Engineer: Our target is CheD, a probable chemoreceptor glutamine deamidase from bacteria. The site spans a helical face, a neighboring strand and a loop bearing aromatic side chains, and the binder is a nanobody.

The target sequence is: MKVYLHPGQFRVSSEPAAVTTILGSCVAVCLWDPLLKVGGINHYLLPHWAGGVAASFRYGNVAVQCLIESLLSLGCVKERLVAKLFGGACVIEAFKEGENHLGMKNVGVARRLLEEAGIGIIGEDVGGRYGRKLIFQTDDGVVWVKSL

The starting nanobody, numbered sequentially along the chain, is: EVQLLESGGGEVQPGGSLRLSCAASGFTISNALLSWYRQAPGKQREWVSTIFSKSEGYYAESVKGRFTISRDNAKNTLYLQMSSLRAEDTAVYYCAKPRPPVGTVIVDLESFLYWGQGTLVTVKP

Structure prediction before any mutation:
Amino acid sequence: MKVYLHPGQFRVSSEPAAVTTILGSCVAVCLWDPLLKVGGINHYLLPHWAGGVAASFRYGNVAVQCLIESLLSLGCVKERLVAKLFGGACVIEAFKEGENHLGMKNVGVARRLLEEAGIGIIGEDVGGRYGRKLIFQTDDGVVWVKSL
Amino acid sequence: EVQLLESGGGEVQPGGSLRLSCAASGFTISNALLSWYRQAPGKQREWVSTIFSKSEGYYAESVKGRFTISRDNAKNTLYLQMSSLRAEDTAVYYCAKPRPPVGTVIVDLESFLYWGQGTLVTVKP
Repeated sequence: MKVYLHPGQFRVSSEPAAVTTILGSCVAVCLWDPLLKVGGINHYLLPHWAGGVAASFRYGNVAVQCLIESLLSLGCVKERLVAKLFGGACVIEAFKEGENHLGMKNVGVARRLLEEAGIGIIGEDVGGRYGRKLIFQTDDGVVWVKSL
Repeated sequence: EVQLLESGGGEVQPGGSLRLSCAASGFTISNALLSWYRQAPGKQREWVSTIFSKSEGYYAESVKGRFTISRDNAKNTLYLQMSSLRAEDTAVYYCAKPRPPVGTVIVDLESFLYWGQGTLVTVKP
């Protein structure tokens, strides 16, 4: 099954799916249970929700927490989950000074939350100047990445 | 089957305290993002507080400093400790948990929550 993932969405799947998304400063976290062959992916835009507005999957702390919870509800085991991380580019010239731009803030949230959950990052393609198109295959955990 | 059962509501005087409980079944709360919401008569349901799996708590501005969200993983129970209660805190209080979105693309968390039945808190004028 083929699925396009828009910003602020996520998907988990017990059936094989190929999930496509396009990233600028946004980050996608791909999680996969290699025993169950079950995976999920998000696409978040902003690093941190702290109240004041409705919680949503546009925020990294909400999106990553809920992605993990959703995979556990499918029977995945947290200790088996592995992660791949993509995005966090600085495509806007005004923010290229300094390395703490929005894209890298989004990457930092994923790294912190995955570490706190004990989930190993086994691959990543983050930062830089150019957007990315990726396709995540939820059954085998493979991610195809193209620089844009 | 996920179930959420709130308790601990009642009548209090202004300045009083209550502790609300939400007994959870059908899932393990230690891995969950959990929230409290409230609905006053004639008003829309509003967010009160959220706790993440690492026990980071977040609060609506109207309750910050007066309410504390917590959980007891051994009892599989979420709590809301309310202090310095005011008349505007009168509402039915609900606990909530994200539903698992298998095969679904989720945009907005609030549209995909399990809800409890609620417990009434009345703060007398």

Analyst: The structures are computed, and every statement about binding is a prediction from a modeled interface, not a measurement. Each round makes replacements in the baseline, the best nanobody so far, and they carry forward only if the variant outperforms it.

Engineer: What happens with asparagine in place of Phe52 and tyrosine in place of Val102?

Analyst: The pair is predicted to impair binding severely. Phe52 in CDR2 lies against the target's Trp49, Asn61, Val62 and Gln65, while Val102 in CDR3 meets target Leu74. The variant cannot be placed reliably, so losing the aromatic ring is only a plausible cause.

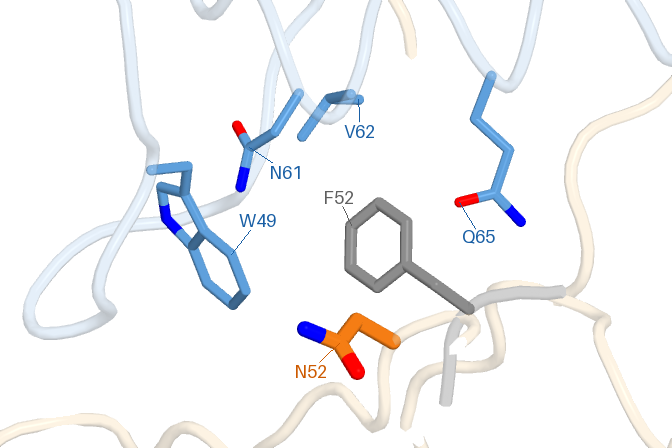
Asparagine (orange) in place of Phe52 (gray), with target Trp49, Asn61, Val62 and Gln65 in blue. Only one of the repeated predictions is pictured each time, with dashes for its possible hydrogen bonds; the text counts only contacts that most of the models share.

Engineer: And glutamate in place of Asn31 with glycine in place of Ala32, both in CDR1?

Analyst: That underperforms in silico. Glu31 turns a hydrogen bond with target Lys78 into a salt bridge but loses contact with target Leu72. Position 32 remains marginal to the interface, though glycine may loosen the loop.

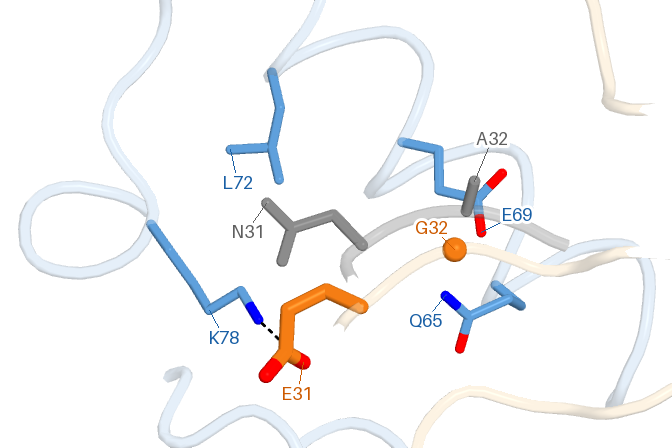
Glutamate in place of Asn31 and glycine in place of Ala32, near target Gln65, Glu69, Leu72 and Lys78.

Engineer: What about valine in place of Pro101 and glutamate in place of Ile106, in CDR3?

Analyst: Predicted binding is essentially unchanged. Position 101 only grazes the target either way. Glu106 trades a backbone bond to target Phe10 and packing with Phe57 for a hydrogen bond to target Gln9. The nanobody's Val105 takes up contact with both rings, which may compensate.

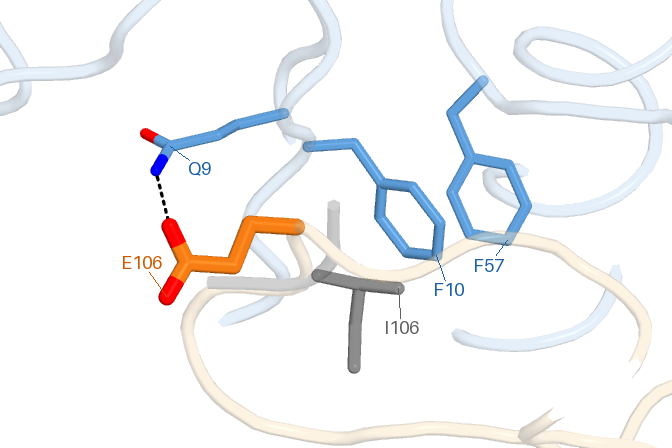
Glutamate in place of Ile106, near target Gln9, Phe10 and Phe57.

Engineer: Proline in place of Asn31, with leucine in place of Val102?

Analyst: These are predicted to impair binding. Pro31 keeps the backbone bond to target Gln65 but loses the target's Leu72 and Lys78, and Leu102 finds no lasting partner. Both replacements of Asn31 give up target Leu72, hinting that asparagine fits this spot, though neither is tested alone.

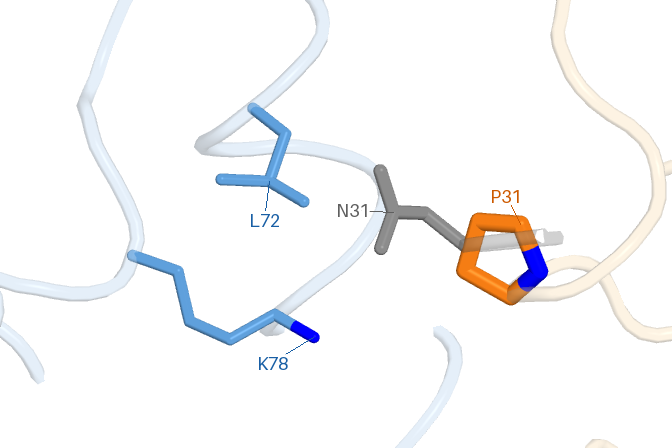
Proline in place of Asn31, near target Leu72 and Lys78.

Engineer: How does the round with asparagine in place of Lys54 and threonine in place of Ile106 go?

Analyst: It outperforms in silico and becomes the baseline. Lys54 in CDR2 leans on target Glu116 and bonds to its backbone, and the shorter Asn54 still hydrogen-bonds to that residue. Thr106 loses isoleucine's hold on target Phe10 and Phe57. Elsewhere, the nanobody's Lys97 gains a salt bridge to target Glu69, and its Tyr58 reaches target Trp49, so the benefit may be indirect.

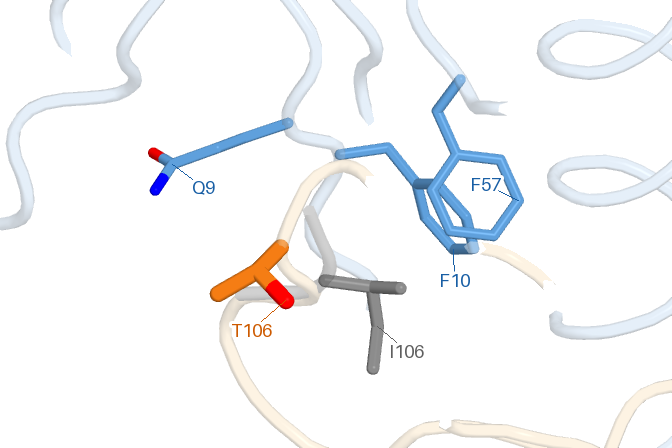
Threonine in place of Ile106, near target Gln9, Phe10 and Phe57.

Engineer: Serine in place of Ala32 and glutamine in place of Tyr58?

Analyst: The variant underperforms in silico. Ser32 adds a hydrogen bond to target Glu69. Gln58 in CDR2 preserves the hydrogen bond to target His48 but no longer rests against it, suggesting that a polar group supplies only part of what tyrosine offers.

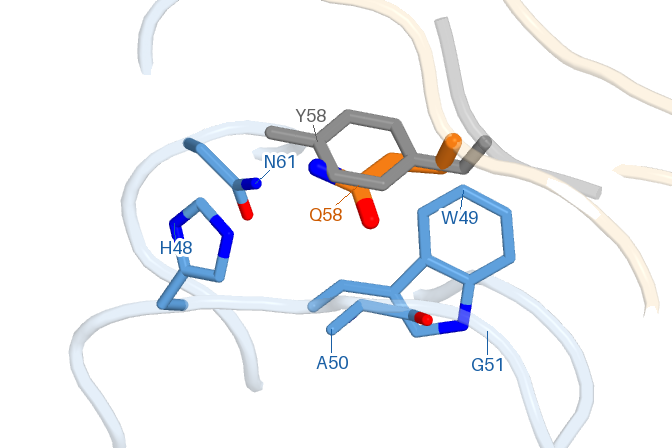
Glutamine in place of Tyr58, near target His48, Trp49 and Ala50.

Engineer: What of threonine in place of Ser53 and tryptophan in place of Tyr58?

Analyst: They are predicted to impair binding greatly. Thr53 retains serine's bonds to target Gln65. Trp58, however, loses target His48 and Trp49 and keeps only Ala50, and CDR1 loses contacts with target Gln65. The larger ring may fit poorly against this target loop.

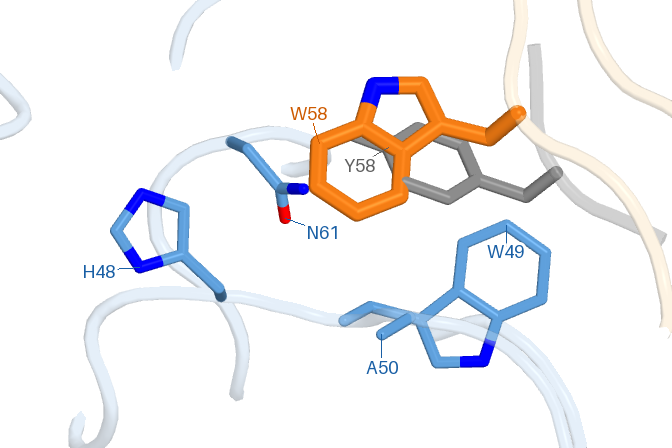
Tryptophan in place of Tyr58, near target His48, Trp49 and Ala50.

Engineer: In CDR3, lysine in place of Pro98 and tyrosine in place of Pro100?

Analyst: That combination underperforms in silico. Tyr100 exchanges proline's contact with target Ser73 for the target's Phe10, Cys66, Glu69 and Ser70. But Lys98 loses target Cys66, and several contacts with target Gln65 disappear. A charged side chain may be unwelcome in the partly nonpolar space around position 98.

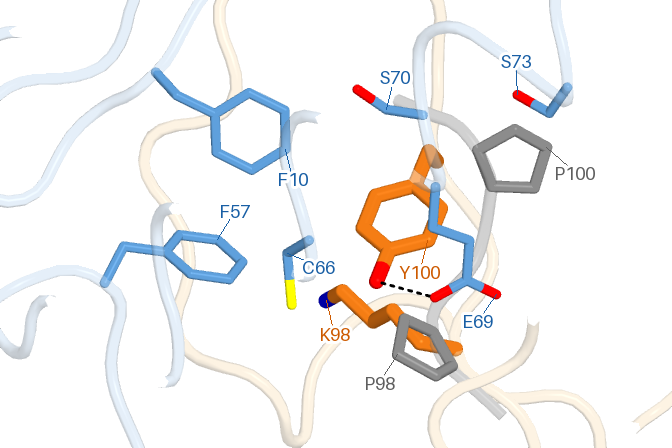
Lysine in place of Pro98 and tyrosine in place of Pro100, near target Phe10, Cys66, Glu69 and Ser73.

Engineer: Tryptophan in place of Leu33, with glycine in place of Asp108?

Analyst: This underperforms by a wide margin in silico. Leu33 in CDR1 sits against target Gln65, whereas Trp33 spreads over target Val62, Cys66 and Glu69. The nanobody's Pro98 loses that cysteine, which suggests crowding. Asp108 has little contact to lose, although glycine could make CDR3 more flexible.

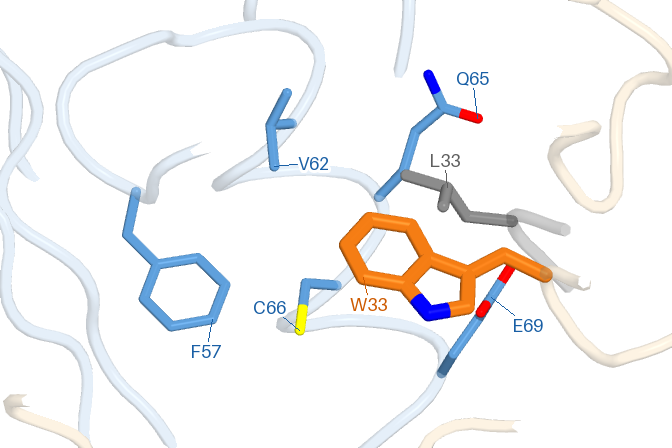
Tryptophan in place of Leu33, near target Val62, Gln65, Cys66 and Glu69.

Engineer: And isoleucine in place of Leu33, with tyrosine in place of Pro100?

Analyst: The prediction is level with the baseline. Ile33 keeps leucine's contacts and adds target Cys66, and Tyr100 again packs broadly and hydrogen-bonds to target Glu69. Lost contacts with target His48, Asn61 and Gln65 may offset those gains. Since Tyr100 is tolerated here, Lys98 looks the likelier cause of the earlier decline.

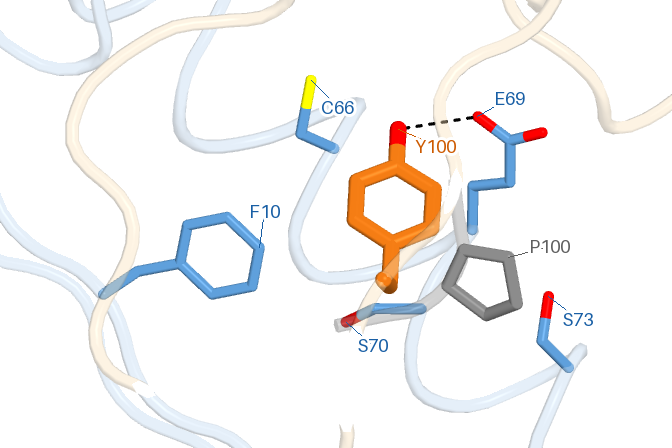
Tyrosine in place of Pro100, near target Phe10, Cys66, Glu69, Ser70 and Ser73.

Engineer: What follows from leucine in place of Phe52 and glycine in place of Ser53?

Analyst: Binding is predicted to be sharply impaired. Leu52 holds target Asn61 but loses Trp49, Val62 and Gln65, probably because it lacks the ring's reach and flat surface. Gly53 drops the side-chain hydrogen bond to target Gln65 while keeping the backbone one.

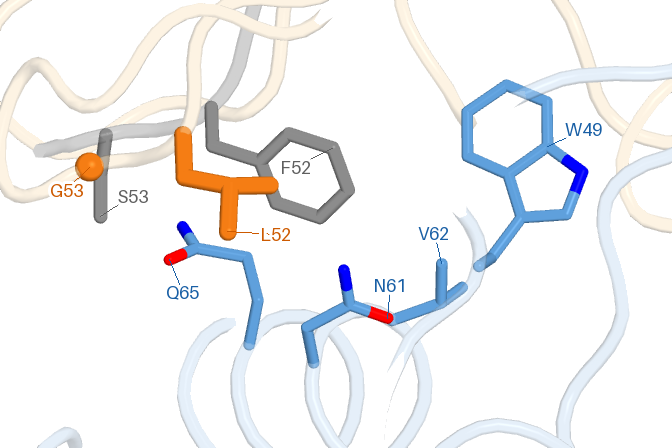
Leucine in place of Phe52 and glycine in place of Ser53, near target Trp49, Asn61, Val62 and Gln65.

Engineer: Suppose leucine in place of Phe52 comes with histidine in place of Tyr58?

Analyst: It also underperforms heavily in silico. No dependable bound arrangement emerges, so the new contacts are unknown. Both original rings touch target Trp49, and shrinking them together plausibly removes an anchor.

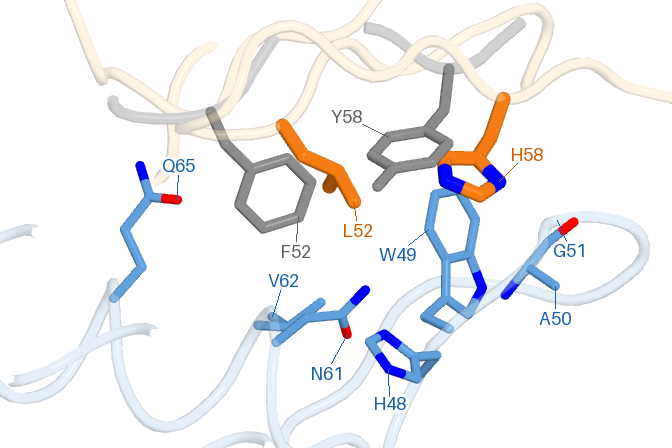
Leucine in place of Phe52 and histidine in place of Tyr58, near target His48, Trp49, Asn61 and Val62.

Engineer: Glycine in place of Ser53, with phenylalanine in place of Pro98?

Analyst: The pair is predicted to improve binding, and both enter the baseline. Where proline meets only target Cys66, Phe98 also reaches target Phe57 and Glu69. Gly53 again gives up a hydrogen bond to target Gln65. An uncharged ring may fill the space between the target's helix and loop better than proline or lysine, though this round does not separate the replacements.

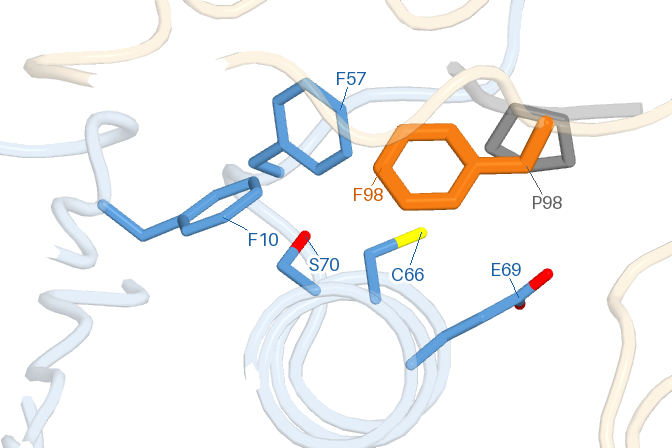
Phenylalanine in place of Pro98, near target Phe57, Cys66 and Glu69.

Engineer: How about aspartate in place of Leu33 and glutamine in place of Phe98?

Analyst: Those are predicted to impair binding drastically. The complex is too uncertain to read contacts from. Both replacements put polar groups where nonpolar side chains lie along the helix, and Asp33 might also be repelled by target Glu69.

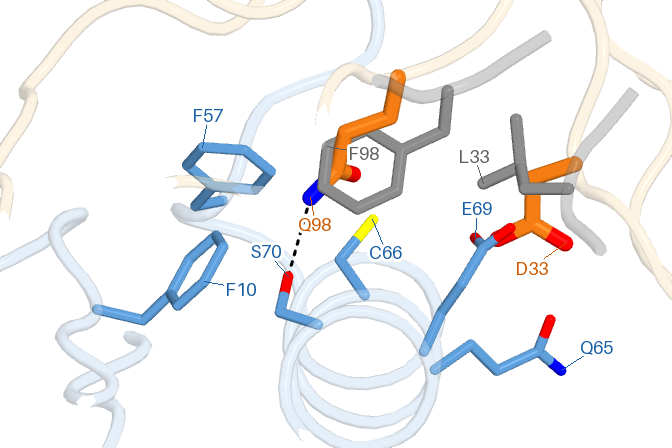
Aspartate in place of Leu33 and glutamine in place of Phe98, near target Phe57, Gln65, Cys66 and Glu69.

Engineer: Serine in place of Gly53, with histidine in place of Val107?

Analyst: This variant outperforms in silico and is the new baseline. Ser53 restores the side-chain hydrogen bond to target Gln65. His107 in CDR3 loses valine's contact with target Gly8 and its backbone bond to target Phe57, while the nanobody's Val102 gains target Ser13. These mixed changes do not clearly explain the gain.

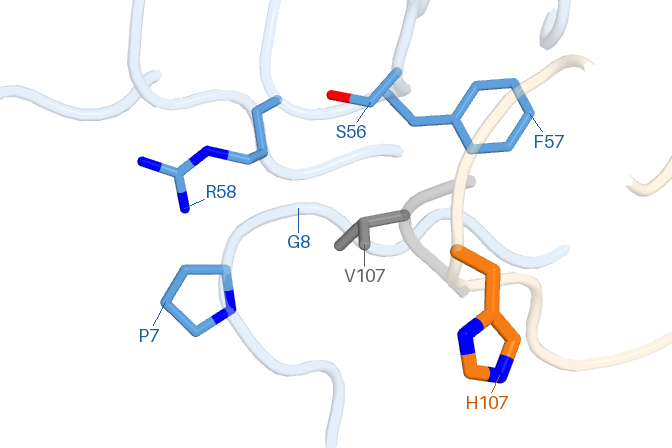
Histidine in place of Val107, near target Gly8, Ser56 and Phe57.

Engineer: What about arginine in place of Glu56 and serine in place of Thr106?

Analyst: They make no appreciable difference in silico. Glu56 in CDR2 forms a salt bridge with target Arg112 but lies near target Glu116. Arginine swaps which neighbor attracts and which repels, probably an even trade. Ser106 loosens threonine's contact with target Gln9.

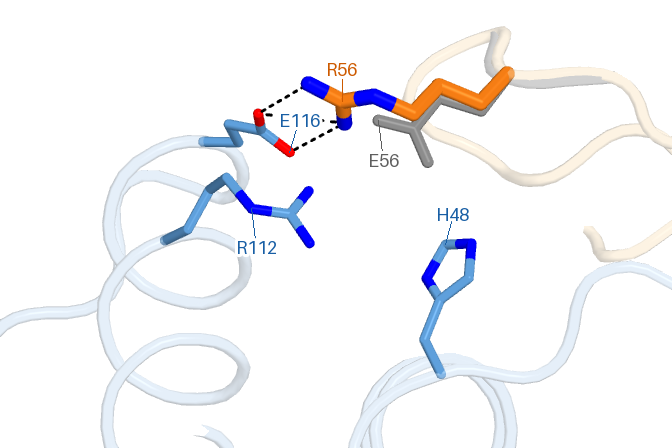
Arginine in place of Glu56, near target His48, Arg112 and Glu116.

Engineer: Glycine in place of Ser53, with leucine in place of Phe112?

Analyst: Predicted binding holds steady. Leu112 in CDR3 meets target Phe57 just as phenylalanine does, and Gly53 keeps only its backbone bond to target Gln65. The serine hydroxyl seems dispensable here, which cautions against crediting it alone for the earlier gain.

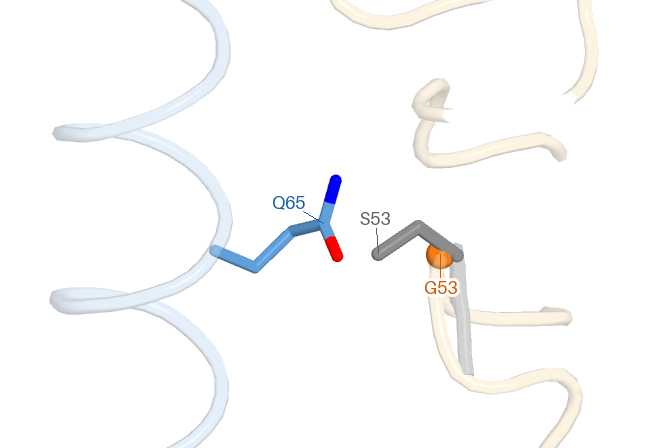
Glycine in place of Ser53, near target Gln65.

Engineer: And tryptophan in place of Phe52, with phenylalanine in place of Tyr58?

Analyst: The result underperforms in silico. Trp52 keeps target Trp49, Asn61 and Val62 but loses Gln65. Phe58 preserves tyrosine's packing yet has no hydroxyl to bond with target His48. Being aromatic is apparently not enough for this pair.

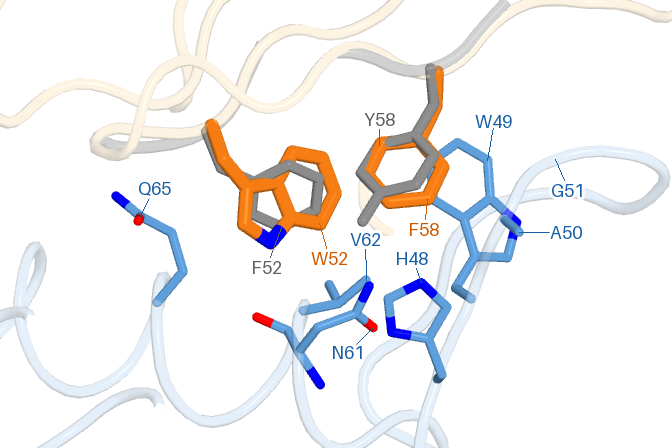
Tryptophan in place of Phe52 and phenylalanine in place of Tyr58, near target His48, Trp49, Val62 and Gln65.

Engineer: Which design is best overall?

Analyst: The one with asparagine in place of Lys54, phenylalanine in place of Pro98, threonine in place of Ile106 and histidine in place of Val107, with position 53 back to serine. It far outperforms the starting nanobody in silico, and its interface is predicted with confidence.

Its sequence is: EVQLLESGGGEVQPGGSLRLSCAASGFTISNALLSWYRQAPGKQREWVSTIFSNSEGYYAESVKGRFTISRDNAKNTLYLQMSSLRAEDTAVYYCAKFRPPVGTVTHDLESFLYWGQGTLVTVKP

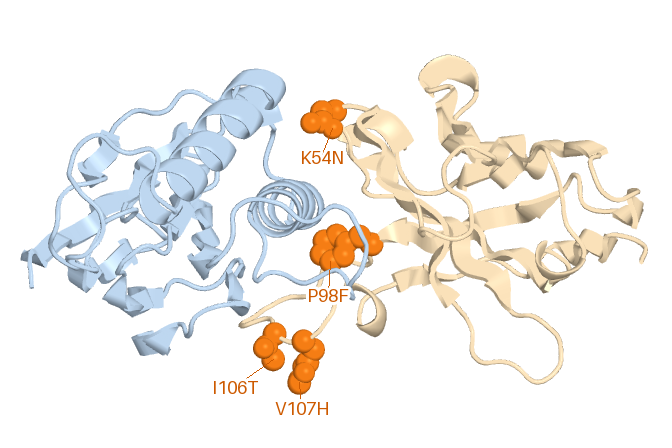
The whole final complex, with the target pale blue, the nanobody pale orange and side chains that differ from the start as orange spheres.

Engineer: So what does this target want from a binder?

Analyst: The replacements come in pairs, so preferences at single positions are inferences. The predictions favor phenylalanine at nanobody position 52 and tyrosine at 58, both against target Trp49, with the tyrosine hydrogen-bonding to target His48. Along the helix carrying target Gln65 and Glu69, they favor asparagine at 31, a medium aliphatic side chain at 33 and phenylalanine at 98, which also reaches target Phe57. In the best design, the nanobody's Asn54 bonds to target Glu116, its Lys97 pairs with target Glu69, and its CDR3 backbone bonds to target Phe10 and Val12.

Nanobody positions 53, 56, 100, 101, 106 and 112 appear more tolerant. The predictions argue against smaller or larger side chains at 52 and 58, great bulk or negative charge at 33, and polar or charged side chains at 98. They also suggest that a new contact is worth little if it dislodges existing ones around target His48 and Gln65.